The target is a DUF1456 family protein from Acinetobacter: MVKRRYYKPVTAETYRNLFDLDINGMRILEHLAATFCKSIYVRGGLEADRESCFRAGQNDVVQFILKQINRANDPNYKEQVND

The starting antibody Fv (heavy chain H:, light chain L:, each numbered sequentially; target residues unprefixed) is: VH: QVQLVQSGAEVKKPGSSVKVSCKASGYTFTSYAIHWVRQAPGQGLEWIGYIYIRHGYIEYNQKFKDKATITADESTNTAYMELSSLRSEDTAVYYCARITITNSYWGQGTLVTVSS VL: DIQMTQSPSTLSASVGDRVTITCSASSSSGFYHWYQQKPGKAPKLLIYTWNNLASGVPARFSGSGSGTEFTLTISSLQPDDFATYYCHQLRAPINTFGQGTKVEVK

All structures and outcomes are computed predictions rather than measurements.

With H:Tyr32 to Ile, the complex is predicted to be more loosely bound. In CDR-H1, the tyrosine rests against Arg16 and hydrogen-bonds to the Ala72 backbone, whereas the isoleucine cannot be placed reliably. A shorter, nonpolar side chain probably suits this polar site poorly. The starting design remains the parent, the design on which the next candidate is built.

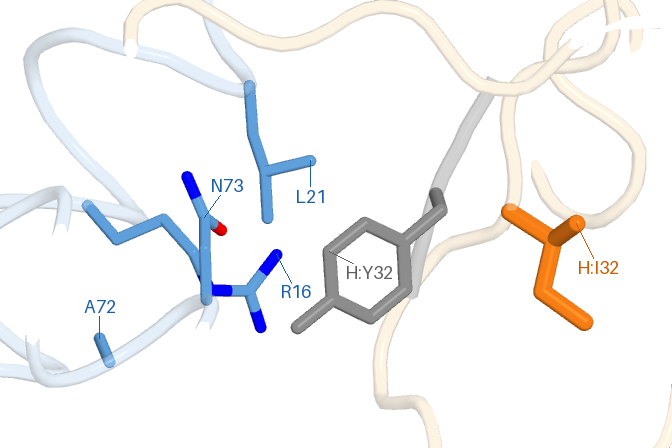
H:Tyr32 to Ile, overlaid on the parent's pose, with the old side chain gray, the new one orange, and target residues Arg16, Leu21, Ala72 and Asn73 blue. Here and below, any dashes link polar atoms that lie close in one sampled model; the text follows the consensus of the predictions, so the two can differ.

Taken on its own, H:Arg98 to Leu is predicted to disfavor binding and is dropped. The CDR-H3 arginine donates a hydrogen bond to the Asn73 backbone, which a leucine side chain cannot do. H:Val2, H:Ser31 and H:Tyr52 also lose contacts with Pro75, Arg16 and Asp20, respectively, suggesting a wider disturbance.

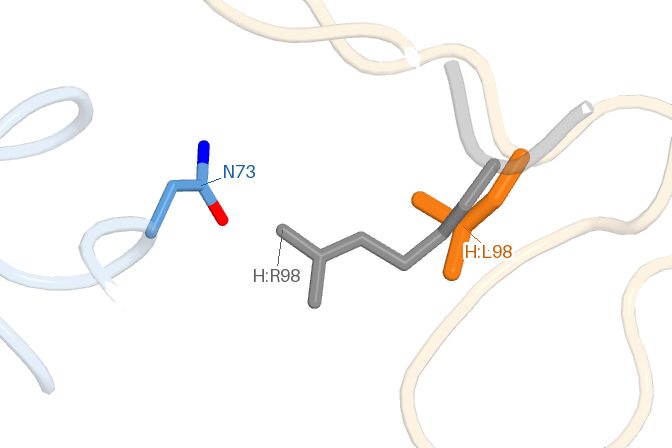
H:Arg98 to Leu, beside Asn73.

The candidate combining L:Phe31 to Asn and L:Asn52 to Ile has a far looser modelled grip than the parent and is discarded. The phenylalanine lies against Leu29 and Glu30, and L:Asn52 hydrogen-bonds to Gln63. Neither replacement has a dependable position. Losing aromatic packing, the polar bond or both could be responsible.

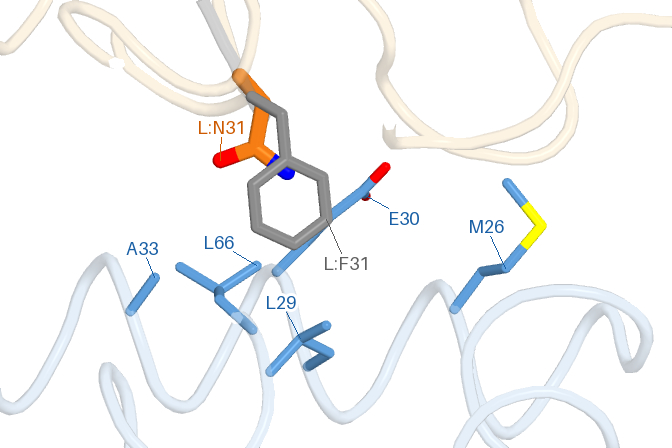
L:Phe31 to Asn, with Met26, Leu29, Glu30, Ala33 and Leu66.

With L:Tyr48 to Met, the computed complex is more loosely bound, so the parent stands. This framework tyrosine packs against Asn70, which methionine only grazes, and heavy-chain contacts with Arg16 and Pro75 also disappear. A flat ring may support the target's amide better than a flexible chain does.

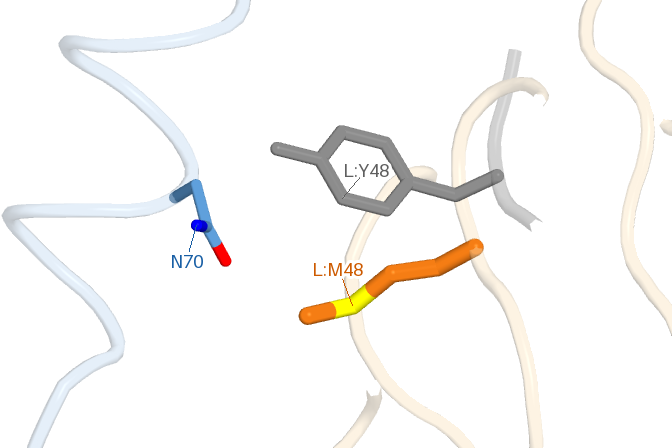
L:Tyr48 to Met, beside Asn70.

By itself, H:Ile101 to Phe is predicted to disfavor binding strongly and is rejected. The CDR-H3 isoleucine fits against Asp20 and Met26 while its backbone hydrogen-bonds to Asp20. The phenylalanine's placement is uncertain, but its larger, rigid ring may not fit the same space.

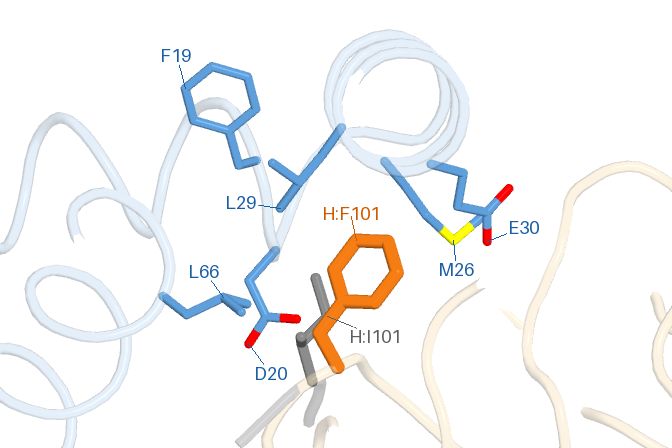
H:Ile101 to Phe, with Phe19, Asp20, Met26 and Leu66 among the residues drawn.

The H:Ala33 to Arg candidate's predicted grip is tighter than before. Alanine makes no lasting contact from this CDR-H1 position, while arginine hydrogen-bonds to the Asp20 backbone and leans on Met26. Its reach, and perhaps its positive charge near an acidic residue, seem to outweigh the loss of hydrogen bonds from H:Tyr52 and H:Arg98. This candidate becomes the parent.

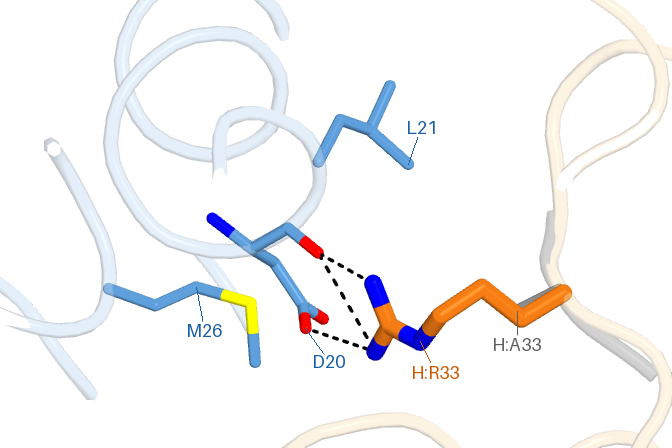
H:Ala33 to Arg, with Asp20, Leu21 and Met26.

With H:Tyr32 to Asp and H:Thr102 to Ala, the modelled complex is about as tightly bound, and neither is kept. Aspartate replaces packing against Arg16 with a salt bridge, although H:Arg98 now brings a like charge near that residue. Alanine keeps the Asn70 contact but gives up threonine's packing against Ile69 and hydrogen bond to Asn73. Gains and losses may cancel.

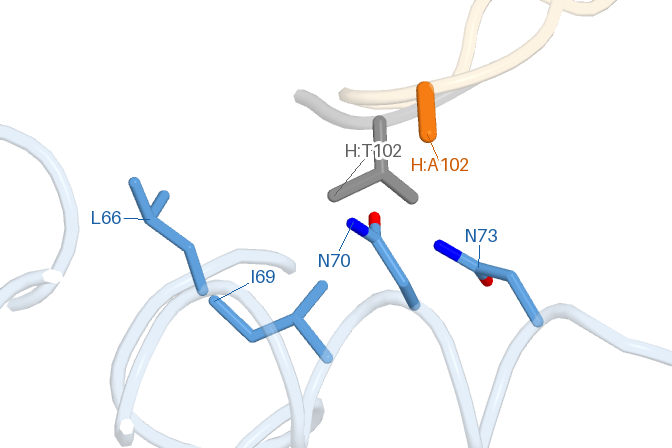
H:Thr102 to Ala, with Leu66, Ile69, Asn70 and Asn73.

Taken alone, H:Thr100 to Lys is expected to disfavor binding strongly and is discarded. Threonine both touches and hydrogen-bonds to Asn73, whereas lysine finds no well-defined position. A long, positive side chain may be crowded here or repelled by nearby Arg16.

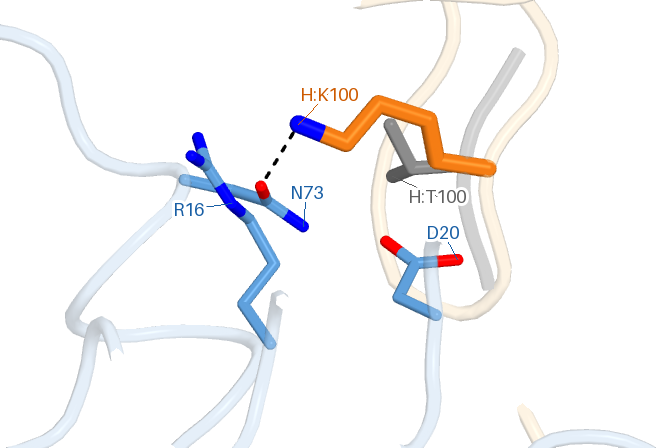
H:Thr100 to Lys, with Arg16, Asp20 and Asn73.

The candidate carrying H:Arg33 to Ala and H:Thr100 to Ser has a looser predicted grip, leaving the parent in place. The reversion removes arginine's contacts with Asp20 and Met26, while serine keeps the hydrogen bond to Asn73 but not the packing. The earlier gain from H:Arg33 suggests that its removal contributes, though serine may also carry a cost.

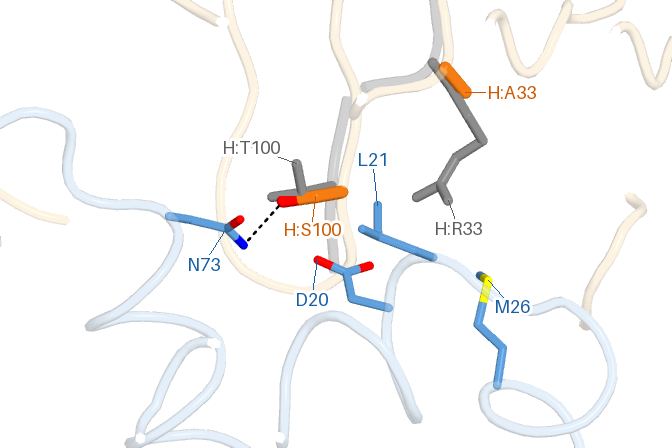
H:Arg33 to Ala and H:Thr100 to Ser, with Asp20, Leu21, Met26 and Asn73.

With L:Gly30 to Asn, the complex is predicted to be about as tightly bound, and glycine stays. This CDR-L1 position exchanges a faint contact with Glu30 for faint ones with Ala33, Ala34 and Cys37. Heavy-chain contacts are both gained and lost, with no evident net benefit.

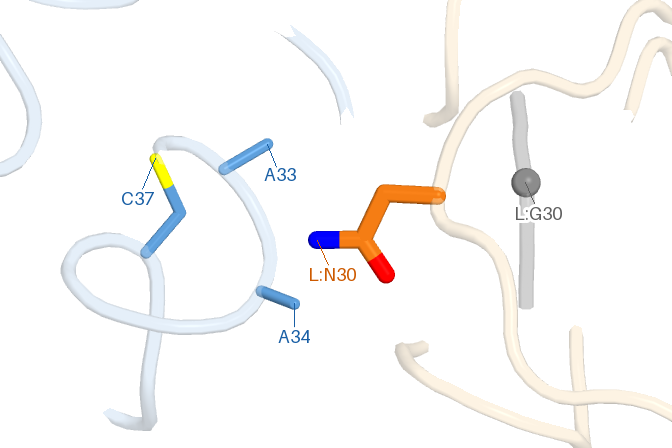
L:Gly30 to Asn near Ala33, Ala34 and Cys37, with the parent overlaid on the new pose.

Taken together, L:Asn51 to Thr and L:Pro93 to Asp are predicted to favor binding, and both enter the parent. The old residues only brush Gln63 and Ile23, respectively, and neither new one engages the target steadily. Elsewhere, H:Tyr32 now hydrogen-bonds to Arg16 and meets Leu21, and H:Tyr52 bonds to the Leu21 backbone, while some contacts with Arg16 and Met26 lapse. The local contacts do not explain the gain, and neither substitution can be credited alone.

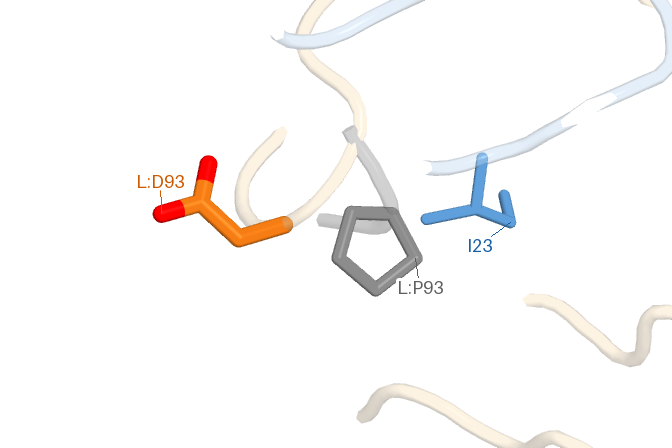
L:Pro93 to Asp, beside Ile23.

The H:His55 to Gln candidate's computed grip is tighter than before, making it the new parent. Histidine has no persistent contact from CDR-H2, but glutamine lies against Asp22 and hydrogen-bonds to the Ile23 backbone. Neighboring H:Arg54 also gains a bond to the Leu21 backbone. The flexible amide probably reaches this stretch of main chain more easily than the ring does.

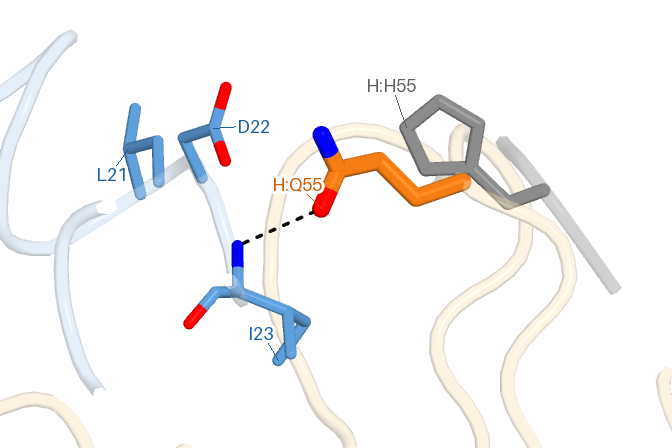
H:His55 to Gln, with Leu21, Asp22 and Ile23.

With L:Ser28 to Arg, the modelled complex is about as tightly bound, and the parent is unchanged. Serine skims Ala34, and arginine finds no steady partner, suggesting that this CDR-L1 position is peripheral.

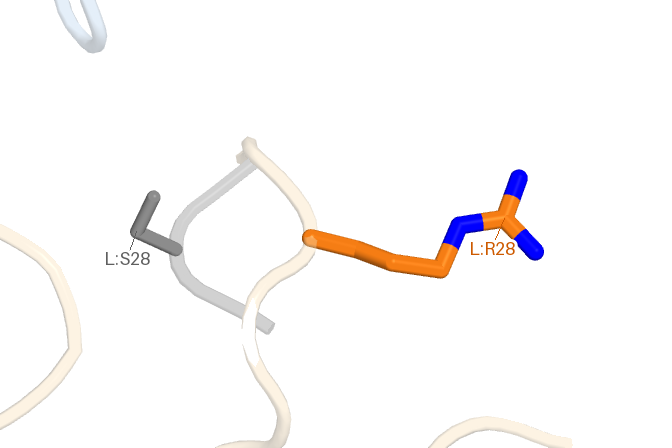
L:Ser28 to Arg, with the parent overlaid on the new pose and no target residue near enough to draw.

On its own, H:Tyr57 to Val is predicted to be roughly binding-neutral and is not adopted. The CDR-H2 tyrosine rests on Ile23, which valine scarcely reaches, so this packing seems to contribute little.

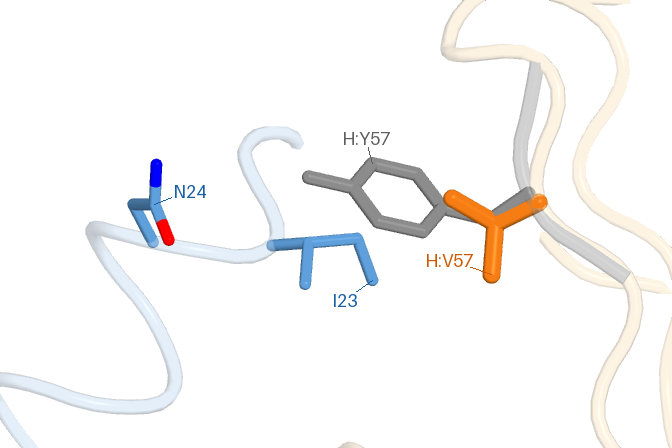
H:Tyr57 to Val, with Ile23 and Asn24.

The H:Tyr57 to Leu candidate's expected grip is neither clearly tighter nor looser, so tyrosine remains. Leucine preserves the nonpolar contact with Ile23, and H:Arg54 gains packing against Leu21. An aromatic ring appears unnecessary here.

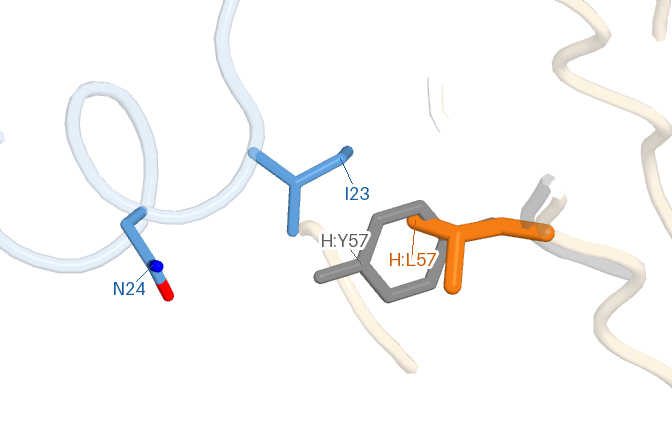
H:Tyr57 to Leu, with Ile23 and Asn24.

With H:Tyr57 to Ala and L:Ser28 to Glu, the computed complex is about as tightly bound, and neither is carried forward. Alanine loses most of the Ile23 contact, while glutamate, like serine, only grazes Ala34 and adds a faint touch on Lys38. H:Gln55 now packs against Ile23, which may help offset the missing ring and a lost salt bridge between H:Arg33 and Asp20.

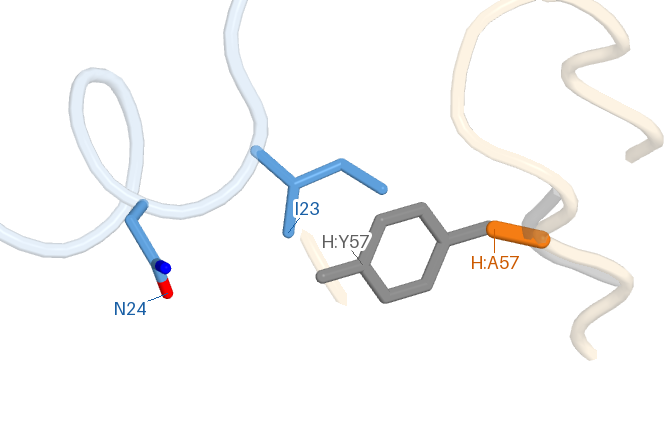
H:Tyr57 to Ala, with Ile23 and Asn24.

Taken by itself, H:Tyr32 to Met is predicted to disfavor binding and is dropped. Methionine retains neither the hydrogen bond to Arg16 nor the packing against Leu21, and H:Tyr52 and H:Arg54 lose their bonds to the Leu21 backbone. Alongside the isoleucine and aspartate candidates, this suggests that the position needs a polar group able to engage Arg16.

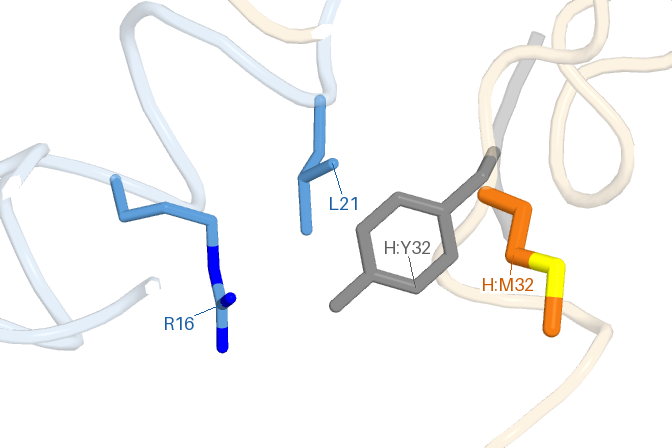
H:Tyr32 to Met, with Arg16 and Leu21.

The candidate pairing H:Thr100 to Gly with L:Arg91 to Ser has about the same predicted grip as the parent, which is retained. Glycine gives up the hydrogen bond to Asn73 and only brushes Asp20. In CDR-L3, serine replaces packing against Glu30 with a hydrogen bond, and L:Asp93 gains a salt bridge to Arg27. These light-chain gains may balance the losses in CDR-H3.

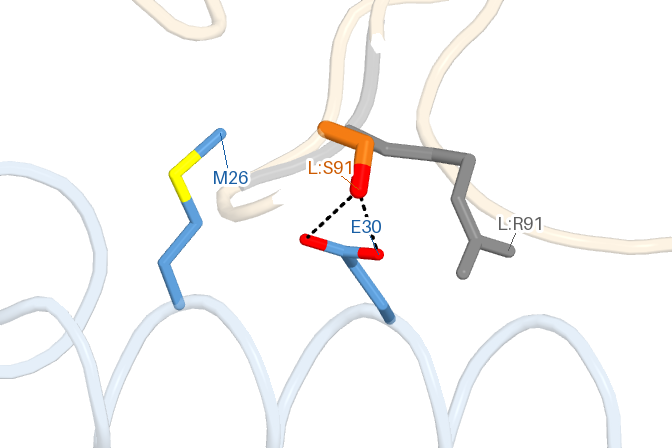
L:Arg91 to Ser, with Met26 and Glu30.

The best design overall carries H:Ala33 to Arg, H:His55 to Gln, L:Asn51 to Thr and L:Pro93 to Asp. It is predicted to bind far better than the starting design, with moderate confidence in the modelled interface.

Its sequence is: VH: QVQLVQSGAEVKKPGSSVKVSCKASGYTFTSYRIHWVRQAPGQGLEWIGYIYIRQGYIEYNQKFKDKATITADESTNTAYMELSSLRSEDTAVYYCARITITNSYWGQGTLVTVSS VL: DIQMTQSPSTLSASVGDRVTITCSASSSSGFYHWYQQKPGKAPKLLIYTWTNLASGVPARFSGSGSGTEFTLTISSLQPDDFATYYCHQLRADINTFGQGTKVEVK

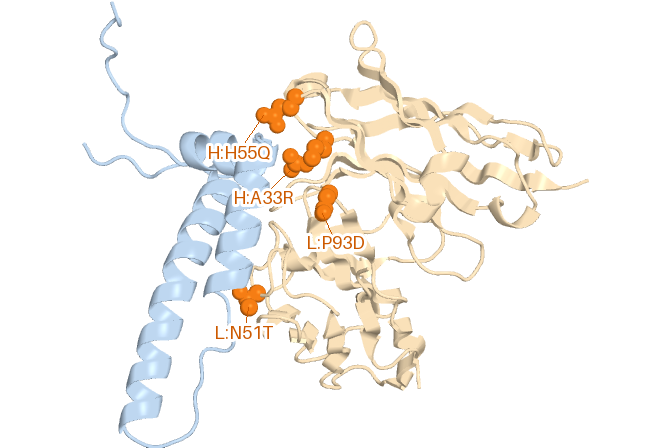
The whole final complex, with the target pale blue, the binder pale orange and side chains that differ from the start as orange spheres.

Against this target, the predictions favor polar side chains that reach Arg16 and the stretch from Asp20 to Ile23, especially its backbone. H:Tyr32 bonds to Arg16, H:Arg33 pairs with Asp20, and H:Tyr52, H:Arg54 and H:Gln55 bond to main-chain groups. Nonpolar packing comes from H:Ile101 against Met26 and Ile69, and from the ring of L:Phe31 against Met26, Leu29 and Leu66. The aromatic L:Tyr48 covers Asn70, L:Asn52 bonds to Gln63, and the small hydroxyl side chains of H:Thr100 and H:Thr102 meet Asn73, although each threonine can be lost in a paired substitution without a net predicted cost.

The predictions are largely indifferent to the substitutions tried at H:Tyr57 and L:Ser28. They argue against extra bulk at H:Thr100 or H:Ile101, nonpolar chains in place of H:Tyr32, H:Arg98 or L:Tyr48, and losing the L:Phe31 ring and the L:Asn52 amide together.